Mutating an antibody Fv against a bacterial PilZ domain protein

The starting design is an antibody Fv whose heavy chain (HC) and light chain (LC) sit together across strands and loops of a bacterial PilZ domain protein.

Target sequence: MIDRTAVGFINTRRANRIDWDRPVSIVSPVLVSGHSINVSATGILVSLPRDPFLQVGTRVALAIPHMDGHATLTVRGNVVRVEHSPDDVLVAINLA

Starting design: VH: QVQLQQSGPELVRPGASVKMSCKASGYTDTNYLMHWVKQRPGQALEWIGMIAVELDVETLNQKFRGKATLNVDKSSNTAYMQLSSLTSEDSAVYYCARQTTPDDYWGQGTTLTVSS VL: DIQMTQSPASLSASVGETVTITCRASENTQSLFTWYQQKQGKSPQLLVYNAARLAEGVPSRFSGSGSGTQFSLKINSLQPEDFGGYFCQHLSEDTYTFGGGTKLEVK

A model of the two together, with the target as the first chain:
Amino acid sequence: MIDRTAVGFINTRRANRIDWDRPVSIVSPVLVSGHSINVSATGILVSLPRDPFLQVGTRVALAIPHMDGHATLTVRGNVVRVEHSPDDVLVAINLA
Amino acid sequence: QVQLQQSGPELVRPGASVKMSCKASGYTDTNYLMHWVKQRPGQALEWIGMIAVELDVETLNQKFRGKATLNVDKSSNTAYMQLSSLTSEDSAVYYCARQTTPDDYWGQGTTLTVSS
Amino acid sequence: DIQMTQSPASLSASVGETVTITCRASENTQSLFTWYQQKQGKSPQLLVYNAARLAEGVPSRFSGSGSGTQFSLKINSLQPEDFGGYFCQHLSEDTYTFGGGTKLEVK
Repeated sequence: MIDRTAVGFINTRRANRIDWDRPVSIVSPVLVSGHSINVSATGILVSLPRDPFLQVGTRVALAIPHMDGHATLTVRGNVVRVEHSPDDVLVAINLA
Repeated sequence: QVQLQQSGPELVRPGASVKMSCKASGYTDTNYLMHWVKQRPGQALEWIGMIAVELDVETLNQKFRGKATLNVDKSSNTAYMQLSSLTSEDSAVYYCARQTTPDDYWGQGTTLTVSS
Repeated sequence: DIQMTQSPASLSASVGETVTITCRASENTQSLFTWYQQKQGKSPQLLVYNAARLAEGVPSRFSGSGSGTQFSLKINSLQPEDFGGYFCQHLSEDTYTFGGGTKLEVK
């Protein structure tokens, strides 16, 4: 069973995880669109429909469209875990 | 047929800026990454950076921060690269490339000559 | 600062031979690793991505392998169209780095 409460790079449970289902795209170094599952002050868990072929440690940029459709929030972080399941690929990202 | 058409050769003076273009034709989809790559004569390729065209998100090689700026015009499906403060070291062929797995598309290259 | 050391820089071979080209990264990072072919005067074309996956339309005589700091491109039973330039590319964090290239020439 895939653990959707991602463990961060310090190998401890993240405090104050918030369920958060928003469109999210990895836009660097590859382009893959999916959605967020949860977020904390230091991390975000995303679900992708296909394998991005990213390794742990890879620096990524995430684009999160604003709900009003006018602006896009860009955040950067590093991949800390990748888990495959039958329906998706979960990627845990530590935010910088 | 999918093609990337780059702007023509440029001859410029040191200290100037140049803006070159890369137009994608044969499709209207803007959901891709456009890469920019430098190749000096007889030398290896050097990655400058990339831009997510639909979302307008730039990622630059640290070596090119302050030198290169990447932009897009989604309505014309055209990517742009501006190089500033040109020196002779900037003389090279510059390629754009659309990253599509399992396949890439590359432009024909734009030759830049920086000459006093 | 990651450097790619590609070897050999030049290689002569005959049609039908098997050749191997190697790239080493200066640091042990495990990210996207790519092989390109570049004919003289032409832009690069993708051969292998993610170290070992063939790009669409690439003949099965090409194969990629490796991990960590060392990666190889193998071409079995060379064909006349295989002569030309070959470059590796490595991704570390968010920066792509190319190898110095290998010129594969007919003997």

Binder residues are marked HC or LC and numbered sequentially along each chain; unmarked residues are the target's. HC L33 rests on V30 and L31, HC M50 on S28 and P29, and HC A52 and HC V57 on V27. Hydrogen bonds join HC T59 to S28 and the HC E58 backbone to R76. LC L32 and LC R53 lie against F53, and LC D94 against R59. LC L91 and LC Y96 meet P29, the tyrosine also bonding to its backbone.

All structures and binding effects here are a prediction model's presumably reasonable guesses, not measurements. Each trial starts from the working design, the best so far, and is compared with it.

1. HC V57, in CDR-H2, rests against V27. What does HC V57S do? Result: The mutation is expected to hurt badly and is dropped. No reliable pose emerges, so the serine's contacts are unknown. A small polar side chain may be a poor substitute in a hydrophobic contact between valines.

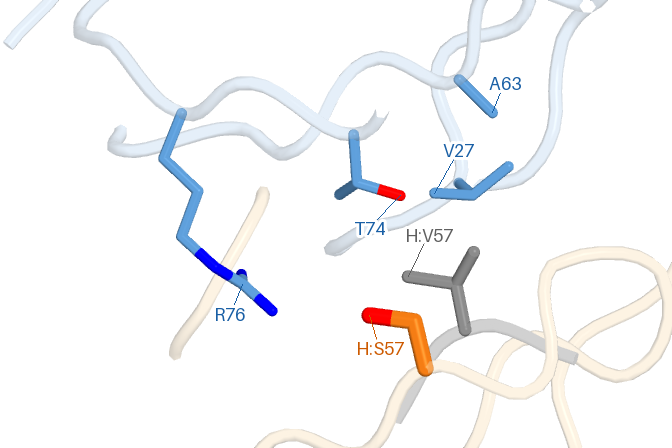
HC V57S laid onto the earlier pose near V27, A63, T74 and R76, with the old side chain gray, the new one orange and target residues blue. The close-ups each come from a single predicted structure, whose polar contacts are dashed; the text goes by what most predictions agree on, which may be fewer bonds.

2. In CDR-L3, LC E93 only grazes P29, T58 and R59, while LC D94 lies against R59. How do LC E93G and LC D94E fare together? Result: The variant is a better predicted binder and becomes the working design. LC E94 keeps the R59 contact, hydrogen-bonds to S28 and forms a salt bridge with R76; LC G93 just brushes R59. Glutamate's extra methylene probably brings its charge within reach of R76, though the glycine may also contribute.

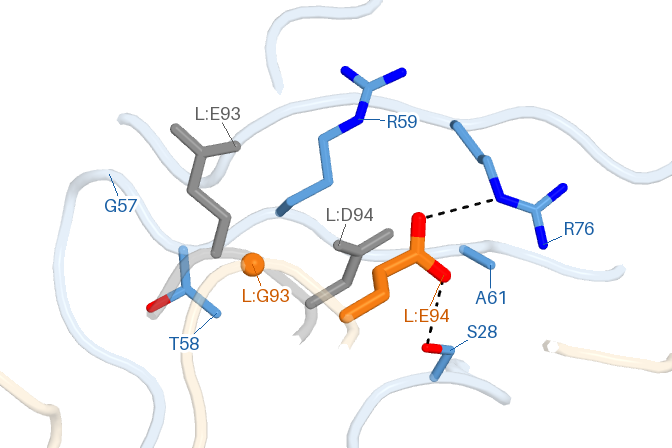
LC E93G and LC D94E with S28, T58, R59 and R76.

3. HC P102 and HC D104, in CDR-H3, and LC F33, in CDR-L1, have no lasting contact with the target. What follows from HC P102G, HC D104F and LC F33L? Result: The set is predicted to stabilize the complex and is carried forward. The new residues also stay off the target, but contacts change elsewhere. HC Q99 bonds to the P29 backbone, LC Q30 meets G57, and HC V57 moves from V27 to T72, while HC M50 and LC L91 ease away from P29. Reshaped loops could be responsible, and no single mutation can be credited.

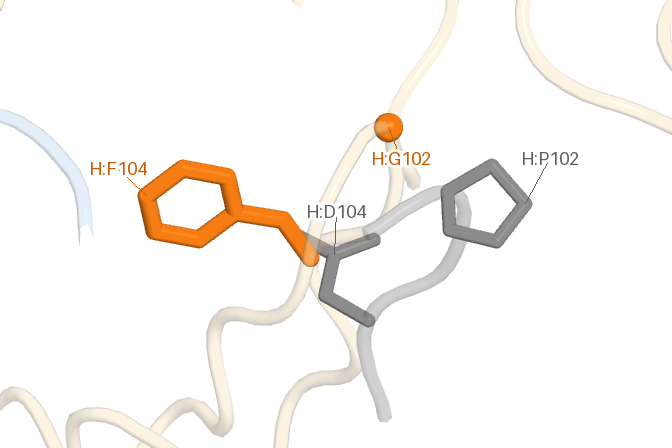
HC P102G and HC D104F, with no target residue near enough to draw.

4. LC S92, in CDR-L3, makes no consistent contact. Does LC S92Q change the prediction? Result: It is expected to help and joins the working design. The glutamine hydrogen-bonds to the backbone of G57 and R59 and lies along T58 and R59. LC L32 also gains T58, while LC Q30 loses a contact with Q55. The longer amide side chain apparently reaches backbone groups on this strand that serine cannot.

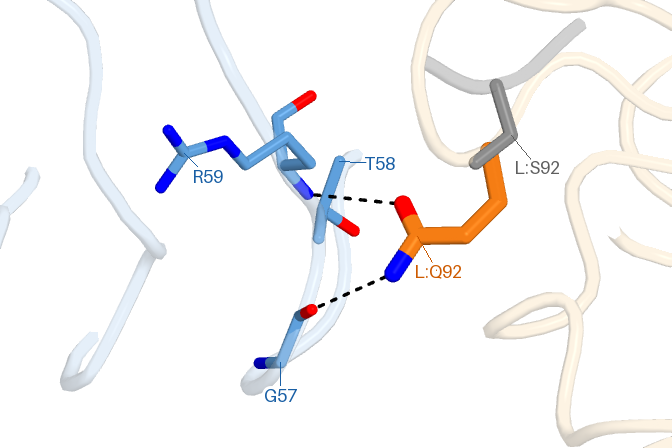
LC S92Q with G57, T58 and R59.

5. HC N31, in CDR-H1, lightly touches L31. What is the effect of HC N31D? Result: Predicted binding is about the same, and the working design keeps asparagine. Aspartate touches L31 just as lightly, suggesting that the added charge finds no partner at this edge of the interface.

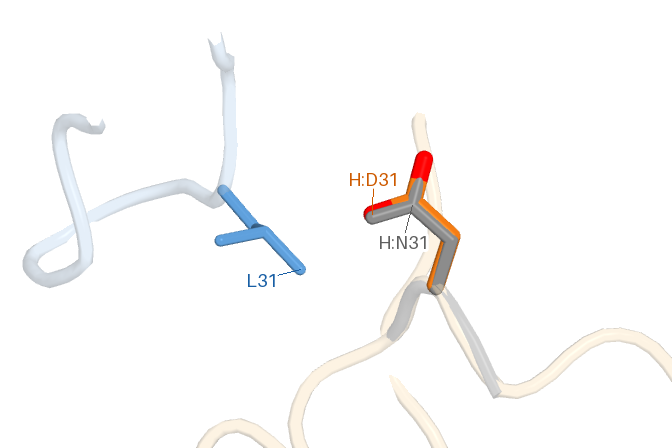
HC N31D beside L31.

6. LC Q30, in CDR-L1, lies against G57 and T58, and LC L91, in CDR-L3, grazes P29. What happens with LC Q30T and LC L91S? Result: This is a far poorer predicted binder and is set aside. The threonine holds only T58, and the serine still grazes P29. LC Q92 loses its G57 bond, and both it and LC L32 come off T58. New hydrogen bonds from LC G93 to S28 and LC Y96 to P29 seem not to make up for the looser hold on that strand.

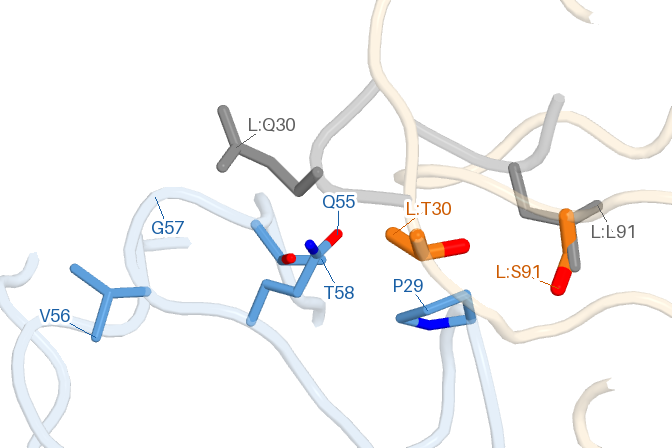
LC Q30T and LC L91S with P29, Q55, G57 and T58.

7. HC N31 still has only a glancing contact with L31. How does HC N31Q compare? Result: It is expected to make little difference and is not kept. Glutamine skims both L31 and S33, probably too loosely to matter.

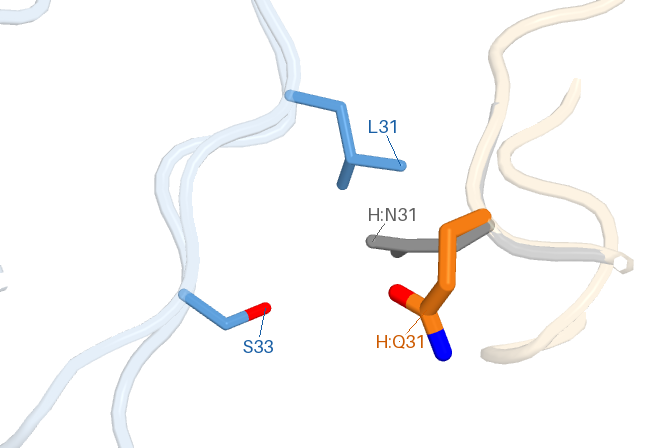
HC N31Q with L31 and S33.

8. LC Q92 bonds to the G57 and R59 backbone, and LC G93 brushes R59. What do LC Q92Y and LC G93Q do? Result: They are predicted to destabilize the complex, so neither stays. The tyrosine only skims G57, T58 and R59. LC Q93 settles against R59 and LC E94 bonds to S28, but LC E94 loses its packing against R76, and LC Q30 and LC L32 leave T58. A bulky ring probably cannot reproduce the amide's backbone bonds.

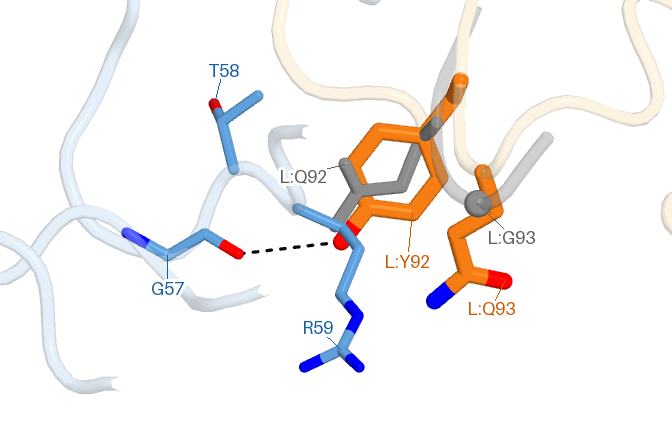
LC Q92Y and LC G93Q with G57, T58 and R59.

9. HC L33, in CDR-H1, covers V30 and L31, and LC R53, in CDR-L2, leans on F53. What comes of HC L33V with LC R53P? Result: The pair is expected to hurt greatly and is discarded. Valine keeps L31 but loses V30, and proline makes no lasting contact. Both side chains seem too short to cover these hydrophobic residues, though their effects cannot be separated.

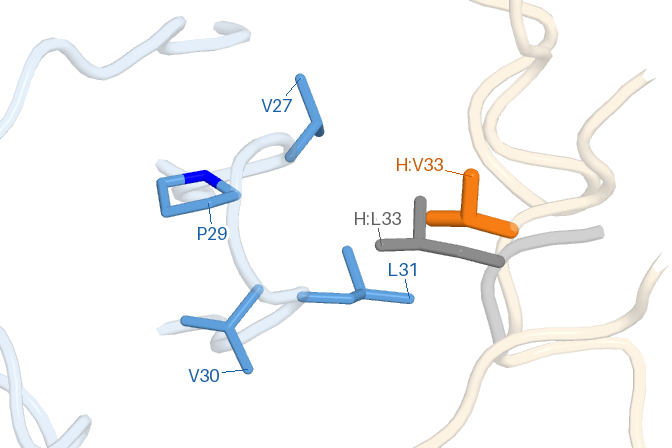
HC L33V with V27, P29, V30 and L31.

10. In CDR-L3, LC G93 grazes R59, while LC Y96 now bonds to S28 and rests on P29. How do LC G93S and LC Y96D fare? Result: A much poorer predicted binder emerges, and the working design stands. The serine hydrogen-bonds to S28 and R76, but the aspartate has no steady partner. LC Q92 loses its backbone bonds, and LC L32 loses T58. Removing the aromatic ring from P29 may unseat the whole loop.

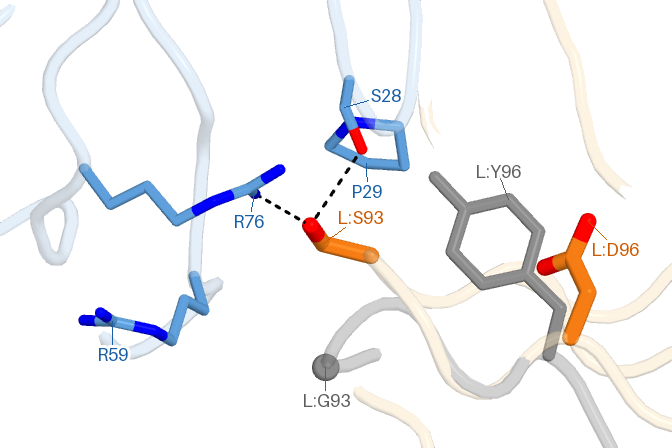
LC G93S and LC Y96D with S28, P29, R59 and R76.

11. LC N50, in CDR-L2, brushes F53, and LC E94 forms the salt bridge with R76. What is predicted for LC N50M plus LC E94T? Result: They are predicted to destabilize the complex severely and are dropped. The Fv adopts a different pose, with the methionine off the target and the threonine just reaching L31. Neutral threonine cannot form the salt bridge, which may have helped orient the binder.

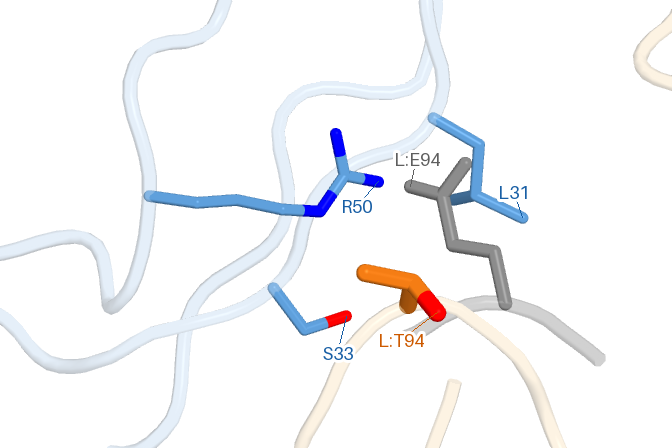
LC E94T with L31, S33 and R50, the old binder laid onto the new pose.

12. HC N31 grazes L31, LC G93 grazes R59, and HC L55, in CDR-H2, skims S25, V27, L31 and A63. What about HC N31Q, HC L55Y and LC G93H? Result: The combination is expected to hurt and is not adopted. Tyrosine presses against the residues leucine only skimmed, while glutamine and histidine make faint contacts. The pose shifts: HC V57 returns from T72 to V27, HC Q99 loses its P29 bond, and LC Q30 leaves G57. Since HC N31Q alone is about neutral, the bulk of either new ring is the likelier cause.

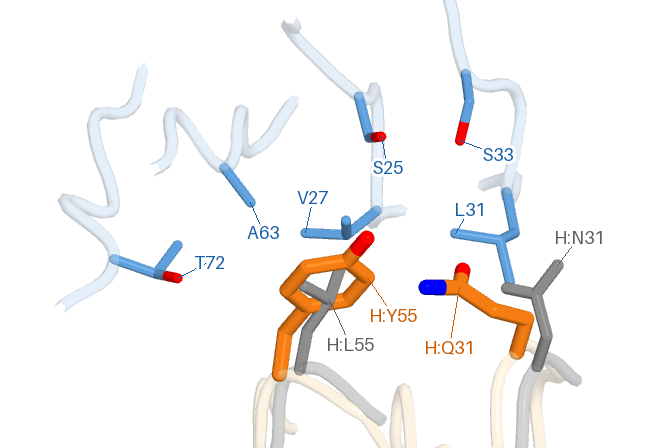
HC L55Y and HC N31Q with S25, V27, L31, S33 and A63, the old binder laid onto the new pose.

13. HC T101, in CDR-H3, hydrogen-bonds to R50, LC G93 brushes R59, and LC Y96 engages S28 and P29. What do HC T101S, LC G93R and LC Y96W bring? Result: The variant is a far poorer predicted binder and is left behind. Serine loses the R50 bond, and neither arginine nor tryptophan holds the target. LC E94 gains S28 and A61, but HC L33, HC M50 and HC A52 lose V30, S28 and V27, respectively. Tryptophan may be too large for the tyrosine's place, although any of these mutations could contribute.

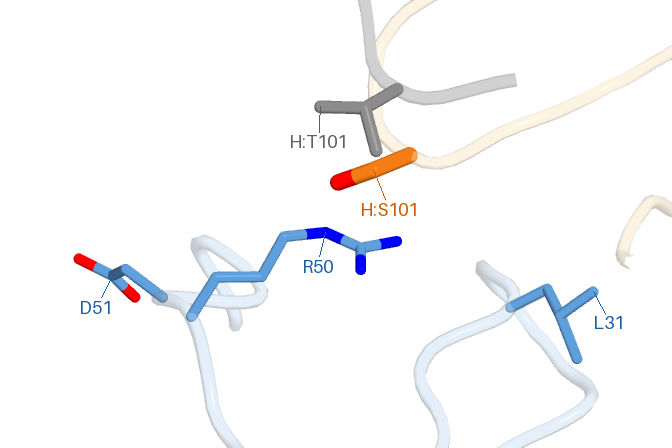
HC T101S with L31, R50 and D51.

14. HC Y32, LC N50 and LC L91 lightly touch L31, F53 and P29, respectively. How does the design respond to HC Y32L, LC N50I and LC L91V? Result: These mutations are expected to hurt substantially, and none is kept. Isoleucine now sits against F53 and valine against P29, while leucine still only grazes L31. The links from HC Q99 to P29, HC V57 to T72 and LC Q30 to G57 disappear. Closer local packing may disturb the wider fit, but the contacts do not clearly explain so large a drop.

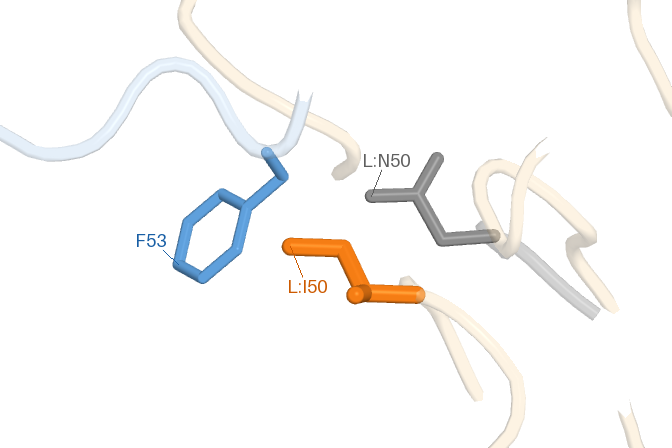
LC N50I beside F53.

15. LC L32, in CDR-L1, now nestles against P29 and T58. What does LC L32R do? Result: It is predicted to destabilize the complex strongly, so leucine stays. Arginine trades that packing for a hydrogen bond to the F53 backbone. HC Q99 again loses P29, LC Q30 slides from G57 to Q55, and HC V57 from T72 to V27. A long, charged side chain probably fits poorly against the nonpolar proline ring and threonine methyl group.

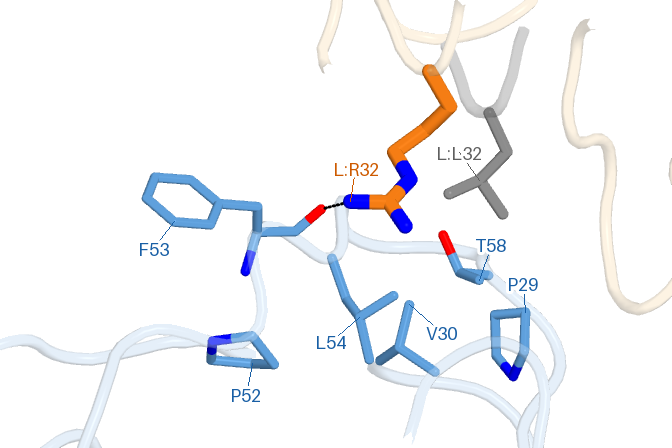
LC L32R with P29, F53, L54 and T58.

16. LC L91 grazes P29, and LC Q92 bonds to the G57 and R59 backbone. What follows from LC L91K and LC Q92D? Result: The pair gives a much poorer predicted binder and is rejected. Lysine lies against P29. Aspartate touches R59 and bonds to S28 through its own backbone, but the glutamine's bonds are gone, as is packing by HC L33 on V30, HC A52 on V27 and LC E94 on R76. Aspartate's shorter side chain cannot donate hydrogen bonds, which may explain part of the loss; a charge beside P29 may add to it.

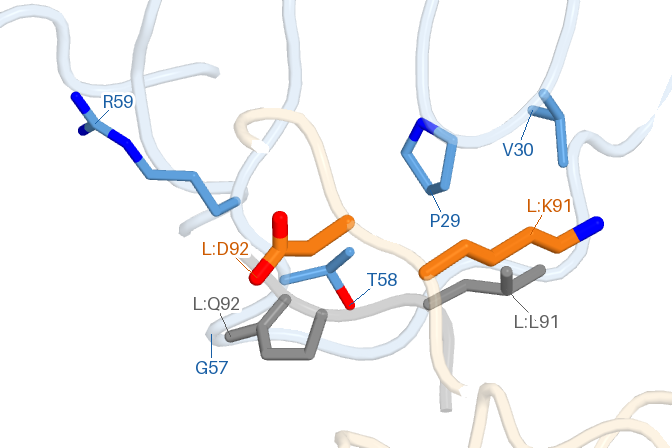
LC L91K and LC Q92D with P29, V30, G57, T58 and R59.

The best design overall is the one from trial 4, a far better predicted binder than the start, with a confidently modelled interface. It carries HC P102G, HC D104F, LC F33L, LC S92Q, LC E93G and LC D94E.

Final design: VH: QVQLQQSGPELVRPGASVKMSCKASGYTDTNYLMHWVKQRPGQALEWIGMIAVELDVETLNQKFRGKATLNVDKSSNTAYMQLSSLTSEDSAVYYCARQTTGDFYWGQGTTLTVSS VL: DIQMTQSPASLSASVGETVTITCRASENTQSLLTWYQQKQGKSPQLLVYNAARLAEGVPSRFSGSGSGTQFSLKINSLQPEDFGGYFCQHLQGETYTFGGGTKLEVK

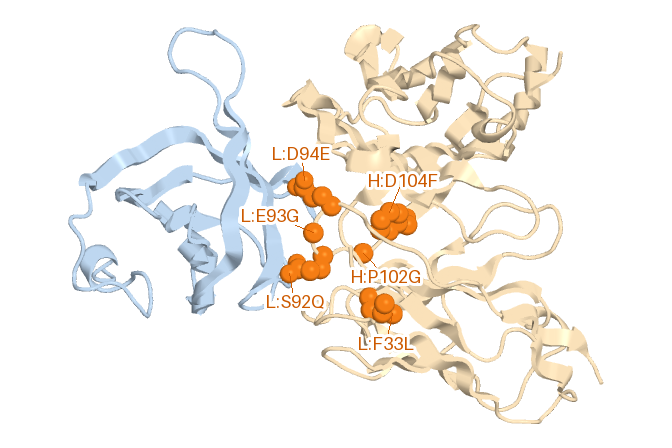
The whole final complex, with the target pale blue, the binder pale orange and side chains that differ from the start as orange spheres.

The predictions favor a binder that covers the target's V27 to L31 stretch with nonpolar side chains: HC L33, HC M50, HC A52 and LC L32, joined by LC Y96, whose ring meets P29 and which also bonds to S28. On the flanks, they prefer valine to serine at HC 57, and LC R53 covers F53.

Around this core, they favor polar side chains long enough to reach their partners: glutamine at LC 92 for the G57 and R59 backbone, the only gain traced to a single mutation, and glutamate at LC 94 for R76. HC Q99 and HC T101 bond to P29 and R50, and LC Q30 rests on G57 and T58. Glycine appears to suit LC 93, though it is never varied alone, while HC 31 tolerates aspartate or glutamine.

The predictions argue against arginine at LC 32 and, less certainly because the mutations come in groups, against shortening HC L33 or replacing LC L91, LC Q92, LC E94 or LC Y96. Added local contacts are not expected to help when they come at the cost of these anchors.